# A nanobody against an anti-sigma factor antagonist

The surface this nanobody covers on its target, an anti-sigma factor antagonist, combines parts of helices, a strand and loops, including a stretch near the end of the chain. Nothing here comes from an assay: the structures and all effects on binding are a model's predictions.

Target: MSFRVQREGPRVQLSGTVEHASAVAAREALVRALDGLSGEVVLELSGLESASSVSISVLLRVMAEADRRKLELRLESMPRRLFEMARVSGLDSILPIESLSG

Starting nanobody: QVQLVESGGGLVQAGGSLRLSCAASGSFSIIYYQGWYRQAPGKQRELVATIGLFGGTNYADSVKGRFTISRDNAKNTVYLQMNSLKPEDTAVYYCRHRIKVDDLASDYWGQGTQVTVSS

The two are predicted to dock like this:
């Protein structure tokens, strides 16, 4: 059970499952995917299957890193279940979510 | 219901300075990105400067060292200090913010303020 990070230009796709054991690796892979980018970066989430606080925590840390790198991070196609998890916790307001999938 | 209002534009001689302001009003939960864009006649709108939620700033190469973006969160206002102005800085300057209203983030734009730099 694993996650996958793929990048094509300024678009980064996170898919699969992020759990406690893989959270650090997922964060590091996403941060590395930001290398060399400038301007706007899209994090595409339609393939993300995990709907947990761990997944939200990883996204928040990546957003903070994107800001430190002077990037404008945009979140596309967030799965509705993950969005609802973030909303129950009040964390949806912090994430720059532009669209939902489902 | 969200409104962005720019002010501070005008006519200035080359080498001079101006400070633009953009005040945000209305009902919103969070502003993710704040910034300034400009559009000269016959040209595409281009990025000038942005500031992110955590304070990271980004500048177009053509304005680095001359322009500074800053903000006053208590007033929901972002500023663009423009020093050493050149005729090529002449444009309509727009503030743009990415703001969460309801569930999703969207772009909001001000009406624009004219900056004219005479030689």
């Amino acid at each position: 059970m694993s996650f996958r990070v793929q990048r094509e230009g300024p678009r980064v796709q996170l898919s699969g499952t992020v759990e406690h054991a893989s959270a650090v690796a997922a964060r590091e892979a996403l941060v590395r995917a930001l290398d060399g980018l400038s301007g706007e970066v899209v994090l595409e989430l339609s393939g993300l299957e995990s709907a947990s606080s761990v997944s939200i925590s990883v996204l928040l840390r990546v957003m903070a890193e994107a800001d430190r790198r002077k990037l404008e991070l945009r979140l596309e196609s967030m799965p509705r279940r993950l969005f609802e998890m973030a909303r129950v916790s009040g964390l949806d307001s912090i994430l720059p979510i532009e669209s939902l999938s489902g | 219901q969200v409104q962005l209002v720019e002010s501070g534009g005008g006519l200035v001689q080359a080498g001079g300075s101006l400070r633009l302001s953009c005040a945000a009003s209305g009902s919103f939960s969070i502003i993710y990105y704040q910034g300034w864009y400009r559009q000269a006649p016959g040209k595409q709108r281009e990025l000038v400067a942005t500031i992110g939620l955590f304070g990271g700033t980004n500048y177009a190469d053509s304005v680095k060292g001359r322009f500074t973006i800053s903000r006053d969160n208590a007033k929901n206002t972002v500023y663009l200090q423009m020093n050493s102005l050149k005729p090529e800085d002449t444009a309509v300057y727009y503030c743009r913010h990415r703001i969460k209203v309801d569930d999703l983030a969207s772009d909001y734009w001000g009406q624009g303020t004219q900056v004219t730099v005479s030689s």

Numbering is sequential along each chain, without an antibody scheme. All mutations are in the binder, and each mutant is compared with the parent sequence, the best design up to that point.

## Around CDR2 and CDR3

Problem. Binder Asn58 in CDR2 grazes target Lys70, while Ala105 in CDR3 rests on target Pro96 and forms a backbone hydrogen bond with Ile97. Would predicted binding be better or worse after changing asparagine 58 to histidine and alanine 105 to leucine?

Solution. Far worse, apparently, with no reliable docking. Leucine may crowd the paired backbones, but either mutation could be responsible.

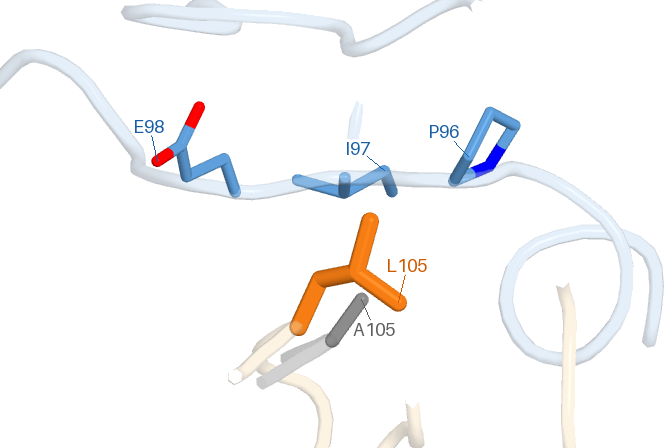
Alanine 105 to leucine beside Pro96, Ile97 and Glu98, with the old side chain gray, the new one orange and target residues blue. Throughout, dashed lines are the polar contacts of just the one model drawn; the description keeps to bonds found in a majority of the models.

Problem. Gly52 in CDR2 only brushes target Asp67. Could glycine 52 to threonine cost the binder some of its predicted grip?

Solution. No, the modelled grip tightens, and this mutant becomes the parent sequence. Thr52 hydrogen-bonds to Asp67 and lies against target Lys70. Its hydroxyl suits a carboxylate, which probably outweighs lost contacts with target Glu40, Met63 and Pro96.

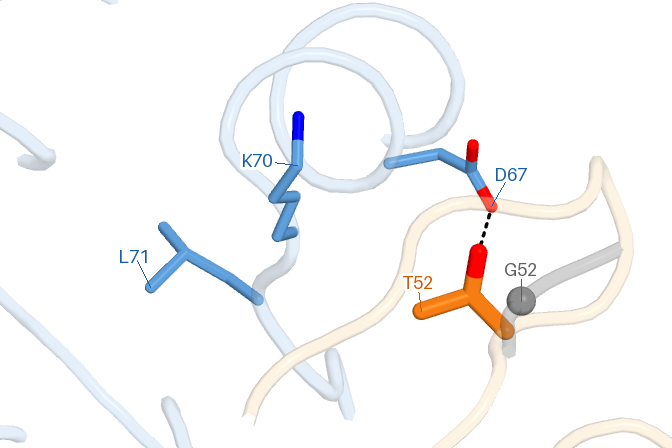
Glycine 52 to threonine beside target Asp67, Lys70 and Leu71.

Problem. Gly56 in CDR2 lightly touches target Asp67 and Lys70. Summarise the predicted binding consequence of glycine 56 to serine.

Solution. Essentially unaltered binding is predicted, so Gly56 stays. Serine is just as peripheral, and the gains and losses at other positions appear to cancel.

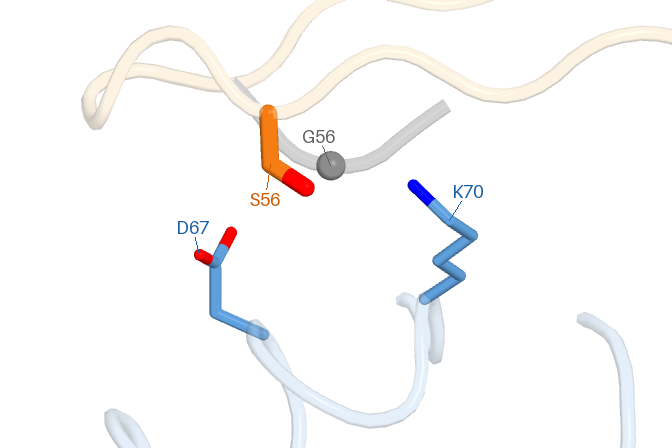
Glycine 56 to serine beside target Asp67 and Lys70.

Problem. Phe54 in CDR2 leans on target Asp67 and hydrogen-bonds to it through its backbone; Asp107 in CDR3 sits near the like-charged target Glu72. Assess whether phenylalanine 54 to asparagine with aspartate 107 to tyrosine is likely to gain or lose predicted affinity.

Solution. It is predicted to lose a great deal, and no credible complex forms. Removing the ring at 54 or adding bulk at 107 could each explain this.

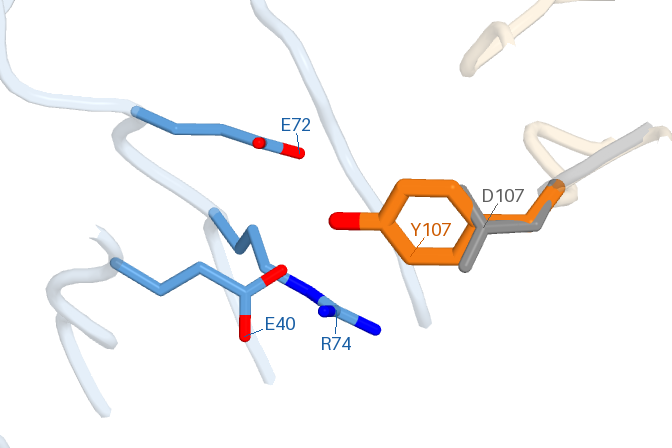
Aspartate 107 to tyrosine, overlaid on the parent's pose, beside target Glu40, Glu72 and Arg74.

Problem. State how phenylalanine 54 to tryptophan, at that same contact with target Asp67, alters the modelled interaction.

Solution. It leaves the predicted interaction about the same, and Phe54 is retained. Trp54 covers target Ala64 and Asp67 without the backbone hydrogen bond, so broader packing may offset that loss.

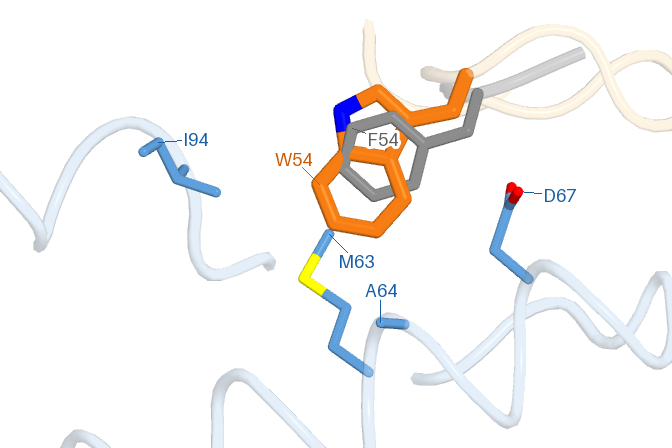
Phenylalanine 54 to tryptophan beside target Met63, Ala64, Asp67 and Ile94.

## The basic residues of CDR3

Problem. Binder Arg98 forms salt bridges with target Glu72 and Glu98 and lies against target Arg74 despite their like charges. Would the binder be expected to bind better or worse after arginine 98 to methionine?

Solution. Much worse, by prediction; the binder finds no dependable position. Methionine gives up the salt bridges and perhaps offers too little in exchange.

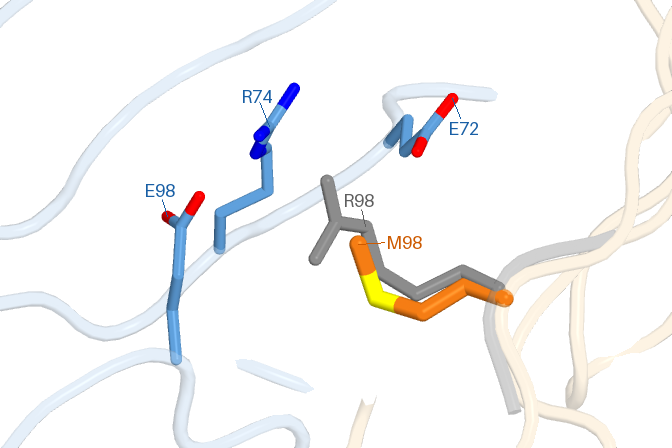
Arginine 98 to methionine, overlaid on the parent's pose, beside target Glu72, Arg74 and Glu98.

Problem. Gly55 in CDR2 skims target Asp67, and Arg96 in CDR3 forms a salt bridge with target Glu72. Could glycine 55 to alanine with arginine 96 to leucine loosen the modelled grip?

Solution. Yes, the predicted grip loosens sharply, leaving no convincing complex. Leucine cannot balance the charge of Glu72, a plausible cause, though neither mutation is tested alone.

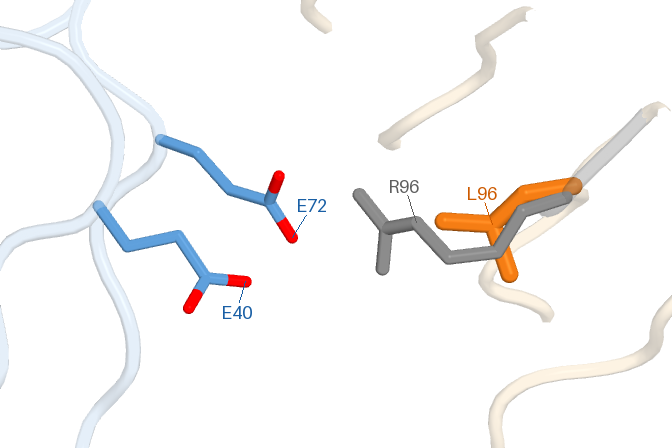
Arginine 96 to leucine, overlaid on the parent's pose, beside target Glu40 and Glu72.

Problem. Binder Lys100 forms a salt bridge with target Asp92 and touches Ser93. Summarise the predicted consequence of lysine 100 to arginine.

Solution. Enhanced binding is predicted, and Arg100 joins Thr52 in the parent sequence. Both contacts persist, and the broad guanidinium group may engage the carboxylate better. Binder Ile30 now reaches target Ser93 and Ala105 regains target Pro96, while Leu104 loses target Ser99.

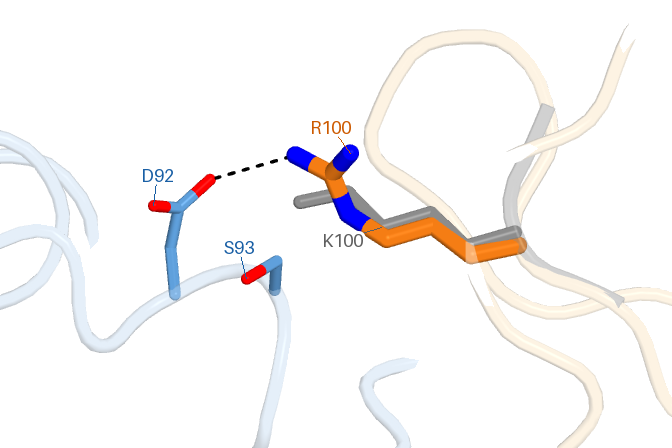
Lysine 100 to arginine beside target Asp92 and Ser93.

Problem. Binder Arg98 now lies against target Arg74 and pairs with target Glu98. Assess whether arginine 98 to isoleucine is likely to gain or lose modelled affinity.

Solution. A large loss is predicted, and the binder cannot be placed reliably. A short, branched side chain may be unable to span those two residues, and it forms no salt bridge.

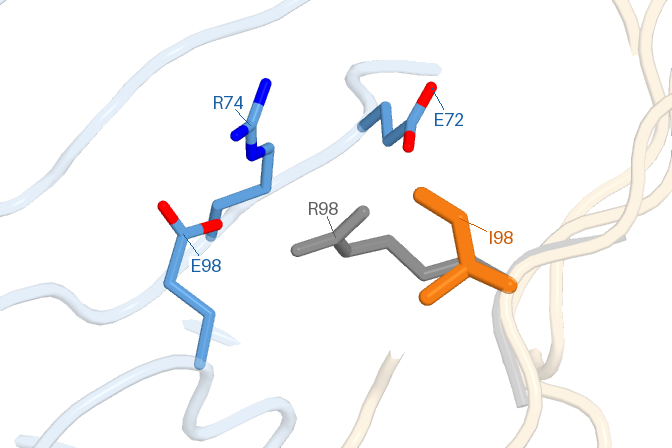
Arginine 98 to isoleucine, overlaid on the parent's pose, beside target Glu72, Arg74 and Glu98.

## CDR1 and the neighbouring surface

Problem. Binder Tyr32 hydrogen-bonds to the target backbone at Ser93 and Leu95 and rests on Leu95 and Pro96. State how tyrosine 32 to leucine alters the predicted interaction.

Solution. The predicted interaction is greatly diminished, with no trustworthy binding arrangement. Leucine has neither a hydroxyl for the backbone nor a flat ring for the proline, and probably both matter.

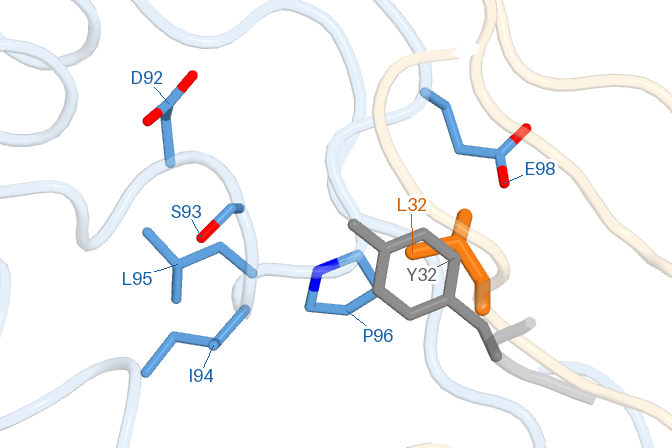
Tyrosine 32 to leucine beside target Ser93, Ile94, Leu95 and Pro96.

Problem. Binder Tyr33 lies across target Glu72 and Leu73 and hydrogen-bonds to the Leu73 backbone. Would predicted binding be better or worse after tyrosine 33 to arginine?

Solution. Worse, apparently. Arg33 keeps touching Glu72 and adds a salt bridge to it, but abandons Leu73, and CDR2 loses some contacts while gaining another. The new charge pair seems a poor exchange for a hold on the strand's backbone.

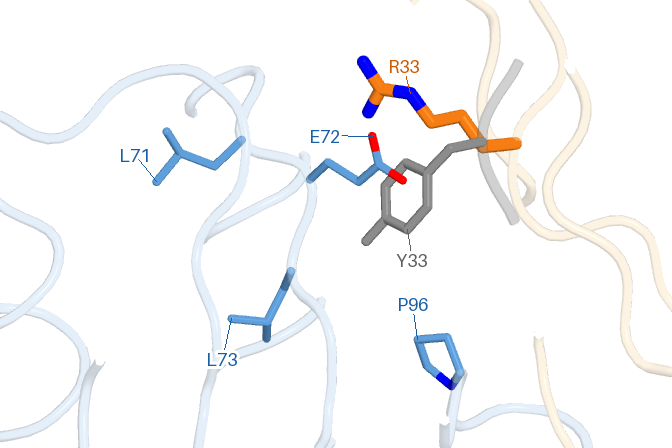
Tyrosine 33 to arginine beside target Leu71, Glu72, Leu73 and Pro96.

Problem. Could tyrosine 33 to proline, at the same site on target Glu72 and Leu73, cost some predicted grip?

Solution. Yes, the modelled grip loosens drastically, and no reliable complex emerges. Proline presumably cannot reach the strand and may also distort the binder's backbone.

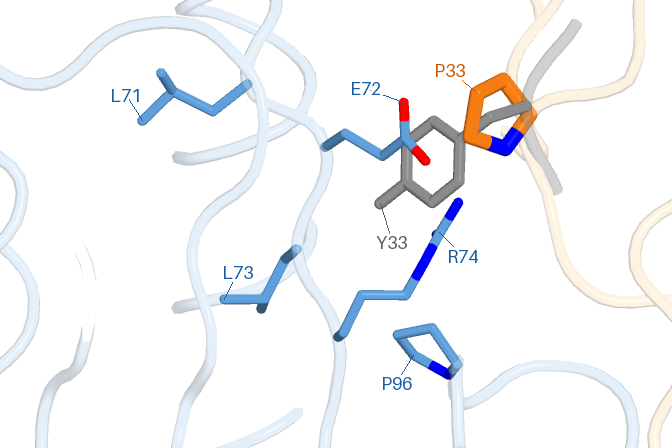
Tyrosine 33 to proline beside target Glu72, Leu73 and Arg74.

Problem. Ile30 in CDR1 touches target Ser93, while binder Arg98 still meets target Arg74 and Glu98. Summarise the predicted consequence of isoleucine 30 to threonine with arginine 98 to phenylalanine.

Solution. Greatly enhanced binding is predicted, and both mutations enter the parent sequence. Thr30 hydrogen-bonds to the Ser93 backbone, Phe98 lies on Arg74 and Glu98, and binder Asn58 gains a hydrogen bond to the target's Lys70 backbone. A flat ring may cover this patch as methionine and isoleucine cannot, without arginine's charge repulsion. The credit cannot be divided between the mutations, but the salt bridge at 98 is dispensable in this pairing.

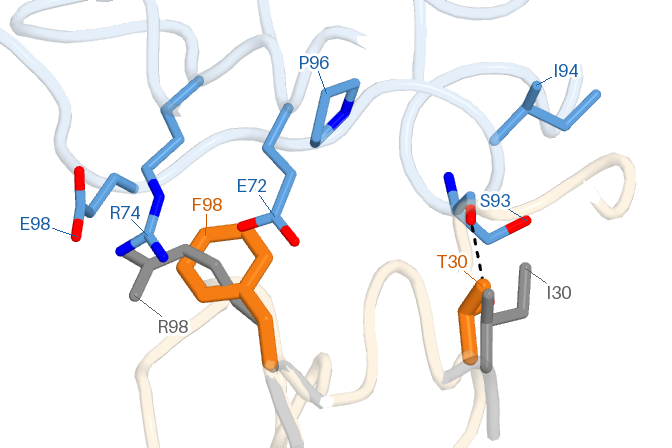
Isoleucine 30 to threonine and arginine 98 to phenylalanine beside target Arg74, Ser93 and Glu98.

## CDR2 and the tip of CDR3

Problem. Binder Thr52 hydrogen-bonds to target Asp67 and touches Lys70. Assess whether returning threonine 52 to glycine is likely to gain or lose predicted affinity.

Solution. It is predicted to lose heavily. Gly52 makes no lasting contact, the binder shifts, and Leu53, Phe54 and Asn58 lose their hydrogen bonds to the target. Threonine appears to anchor the whole loop.

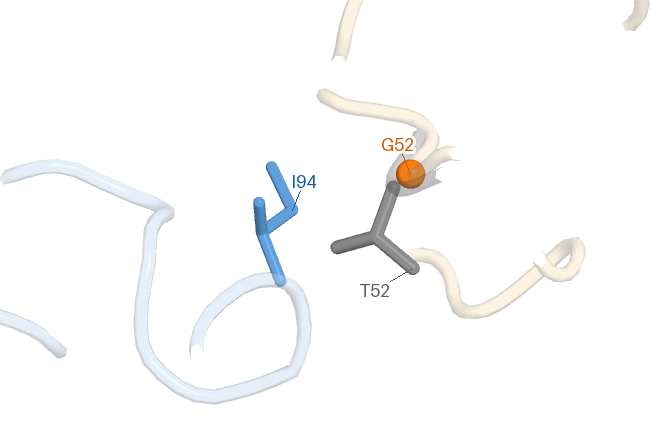
Threonine 52 to glycine, with the old binder overlaid on the new pose and target Ile94 drawn.

Problem. Leu104 in CDR3 lies along target Ile97, Glu98, Ser99 and Leu100. State how leucine 104 to alanine alters the modelled interaction.

Solution. The predicted interaction is about unaltered, so Leu104 remains. Alanine only grazes that stretch, but binder Tyr33, Phe54 and Arg100 pick up contacts that may compensate.

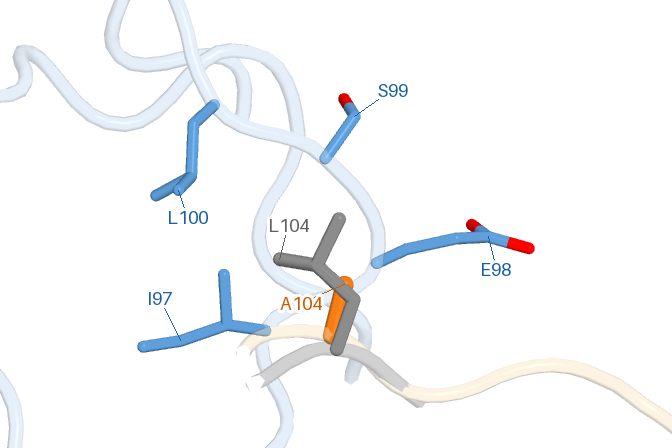
Leucine 104 to alanine beside target Ile97, Glu98, Ser99 and Leu100.

Problem. Binder Phe54 still rests on target Asp67 and bonds to it through its backbone. Would predicted binding be better or worse after phenylalanine 54 to glutamate?

Solution. Far worse, apparently, with no credible docking. Glutamate removes the ring and brings a negative charge up to Asp67, which likely repels it.

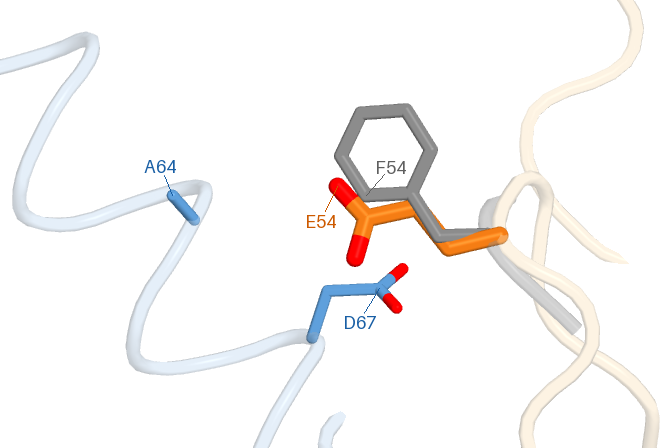
Phenylalanine 54 to glutamate, overlaid on the parent's pose, beside target Ala64 and Asp67.

Problem. Could leucine 104 to phenylalanine, along target Ile97 to Leu100, cost the binder any modelled grip?

Solution. No, the predicted grip stays much as before, and the parent sequence stands. Phe104 touches the same residues. With alanine also tolerated, size seems to matter little here.

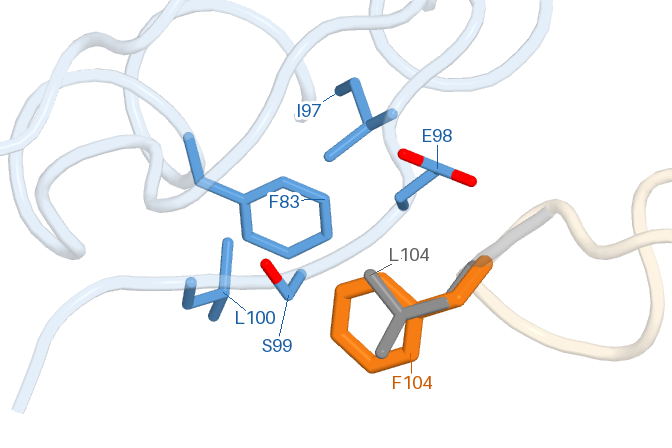
Leucine 104 to phenylalanine beside target Phe83 and Ile97 to Leu100.

Problem. Binder Gly55 makes only glancing contact with target Asp67. Summarise the predicted consequence of glycine 55 to glutamine.

Solution. Roughly unaltered binding is predicted, and Gly55 is kept. Gln55 has no persistent target contact. This tolerance hints that losing Arg96 is the likelier problem in the earlier double mutant.

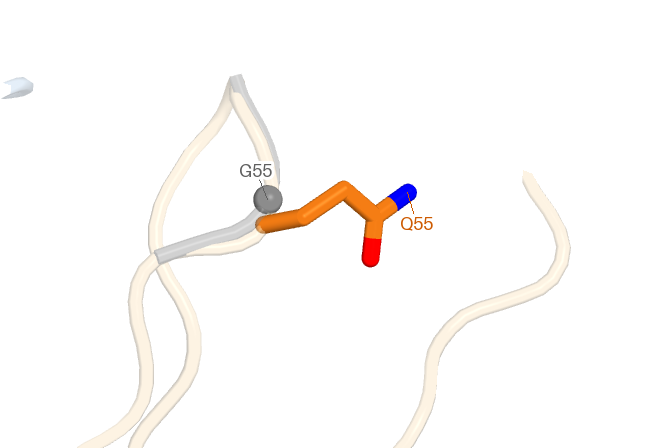
Glycine 55 to glutamine, with no target residue near enough to draw.

Problem. Asp103 in CDR3 touches target Phe83, forms a salt bridge with Arg87 and sits near the like-charged Asp92. Assess whether aspartate 103 to tyrosine is likely to gain or lose predicted affinity.

Solution. Likely neither; predicted affinity holds, and Asp103 stays. Tyr103 rests on Phe83 and Arg87, so ring packing and relief of repulsion may balance the lost salt bridge.

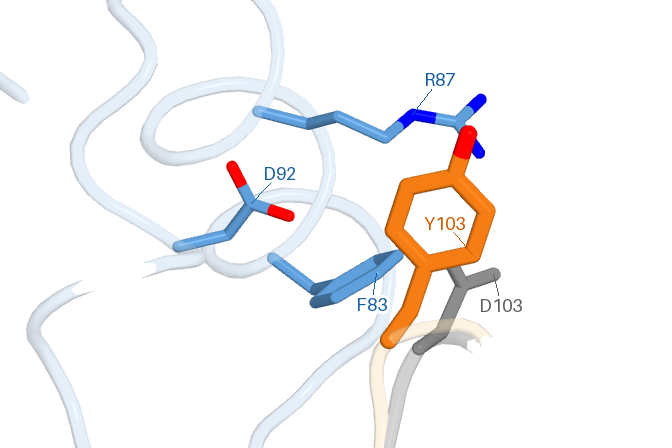
Aspartate 103 to tyrosine beside target Phe83, Arg87 and Asp92.

## The interface as a whole

The best design carries isoleucine 30 to threonine, glycine 52 to threonine, arginine 98 to phenylalanine and lysine 100 to arginine. It is predicted to bind far better than the starting nanobody, with a confidently modelled interface.

Final nanobody: QVQLVESGGGLVQAGGSLRLSCAASGSFSTIYYQGWYRQAPGKQRELVATITLFGGTNYADSVKGRFTISRDNAKNTVYLQMNSLKPEDTAVYYCRHFIRVDDLASDYWGQGTQVTVSS

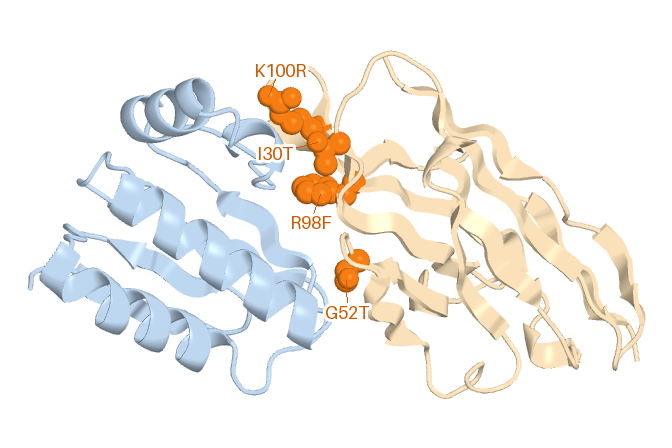
The final complex, with the target pale blue, the binder pale orange and side chains that differ from the start as orange spheres.

The predictions favor a binder that hydrogen-bonds to the target's exposed backbone and lays rings over the surface nearby. In CDR1, Tyr32 holds target Ser93 and Leu95, and Tyr33 holds target Leu73. In CDR2, they favor threonine at 52 to anchor the loop on target Asp67, with an aromatic residue at 54. In CDR3, arginine at 100 suits target Asp92, and Arg96 opposite target Glu72 seems worth keeping. Phe98 over target Arg74 and Glu98 is favored together with Thr30, the only context in which it is tested.

Binder positions 55, 56, 103 and 104 tolerate substitution without predicted gain. The predictions argue against replacing either tyrosine with the non-aromatic residues tried, leaving glycine at 52, placing an acid at 54, or using methionine or isoleucine at 98. Bulk at 105 or 107 also deserves caution, though each is tested only alongside another mutation.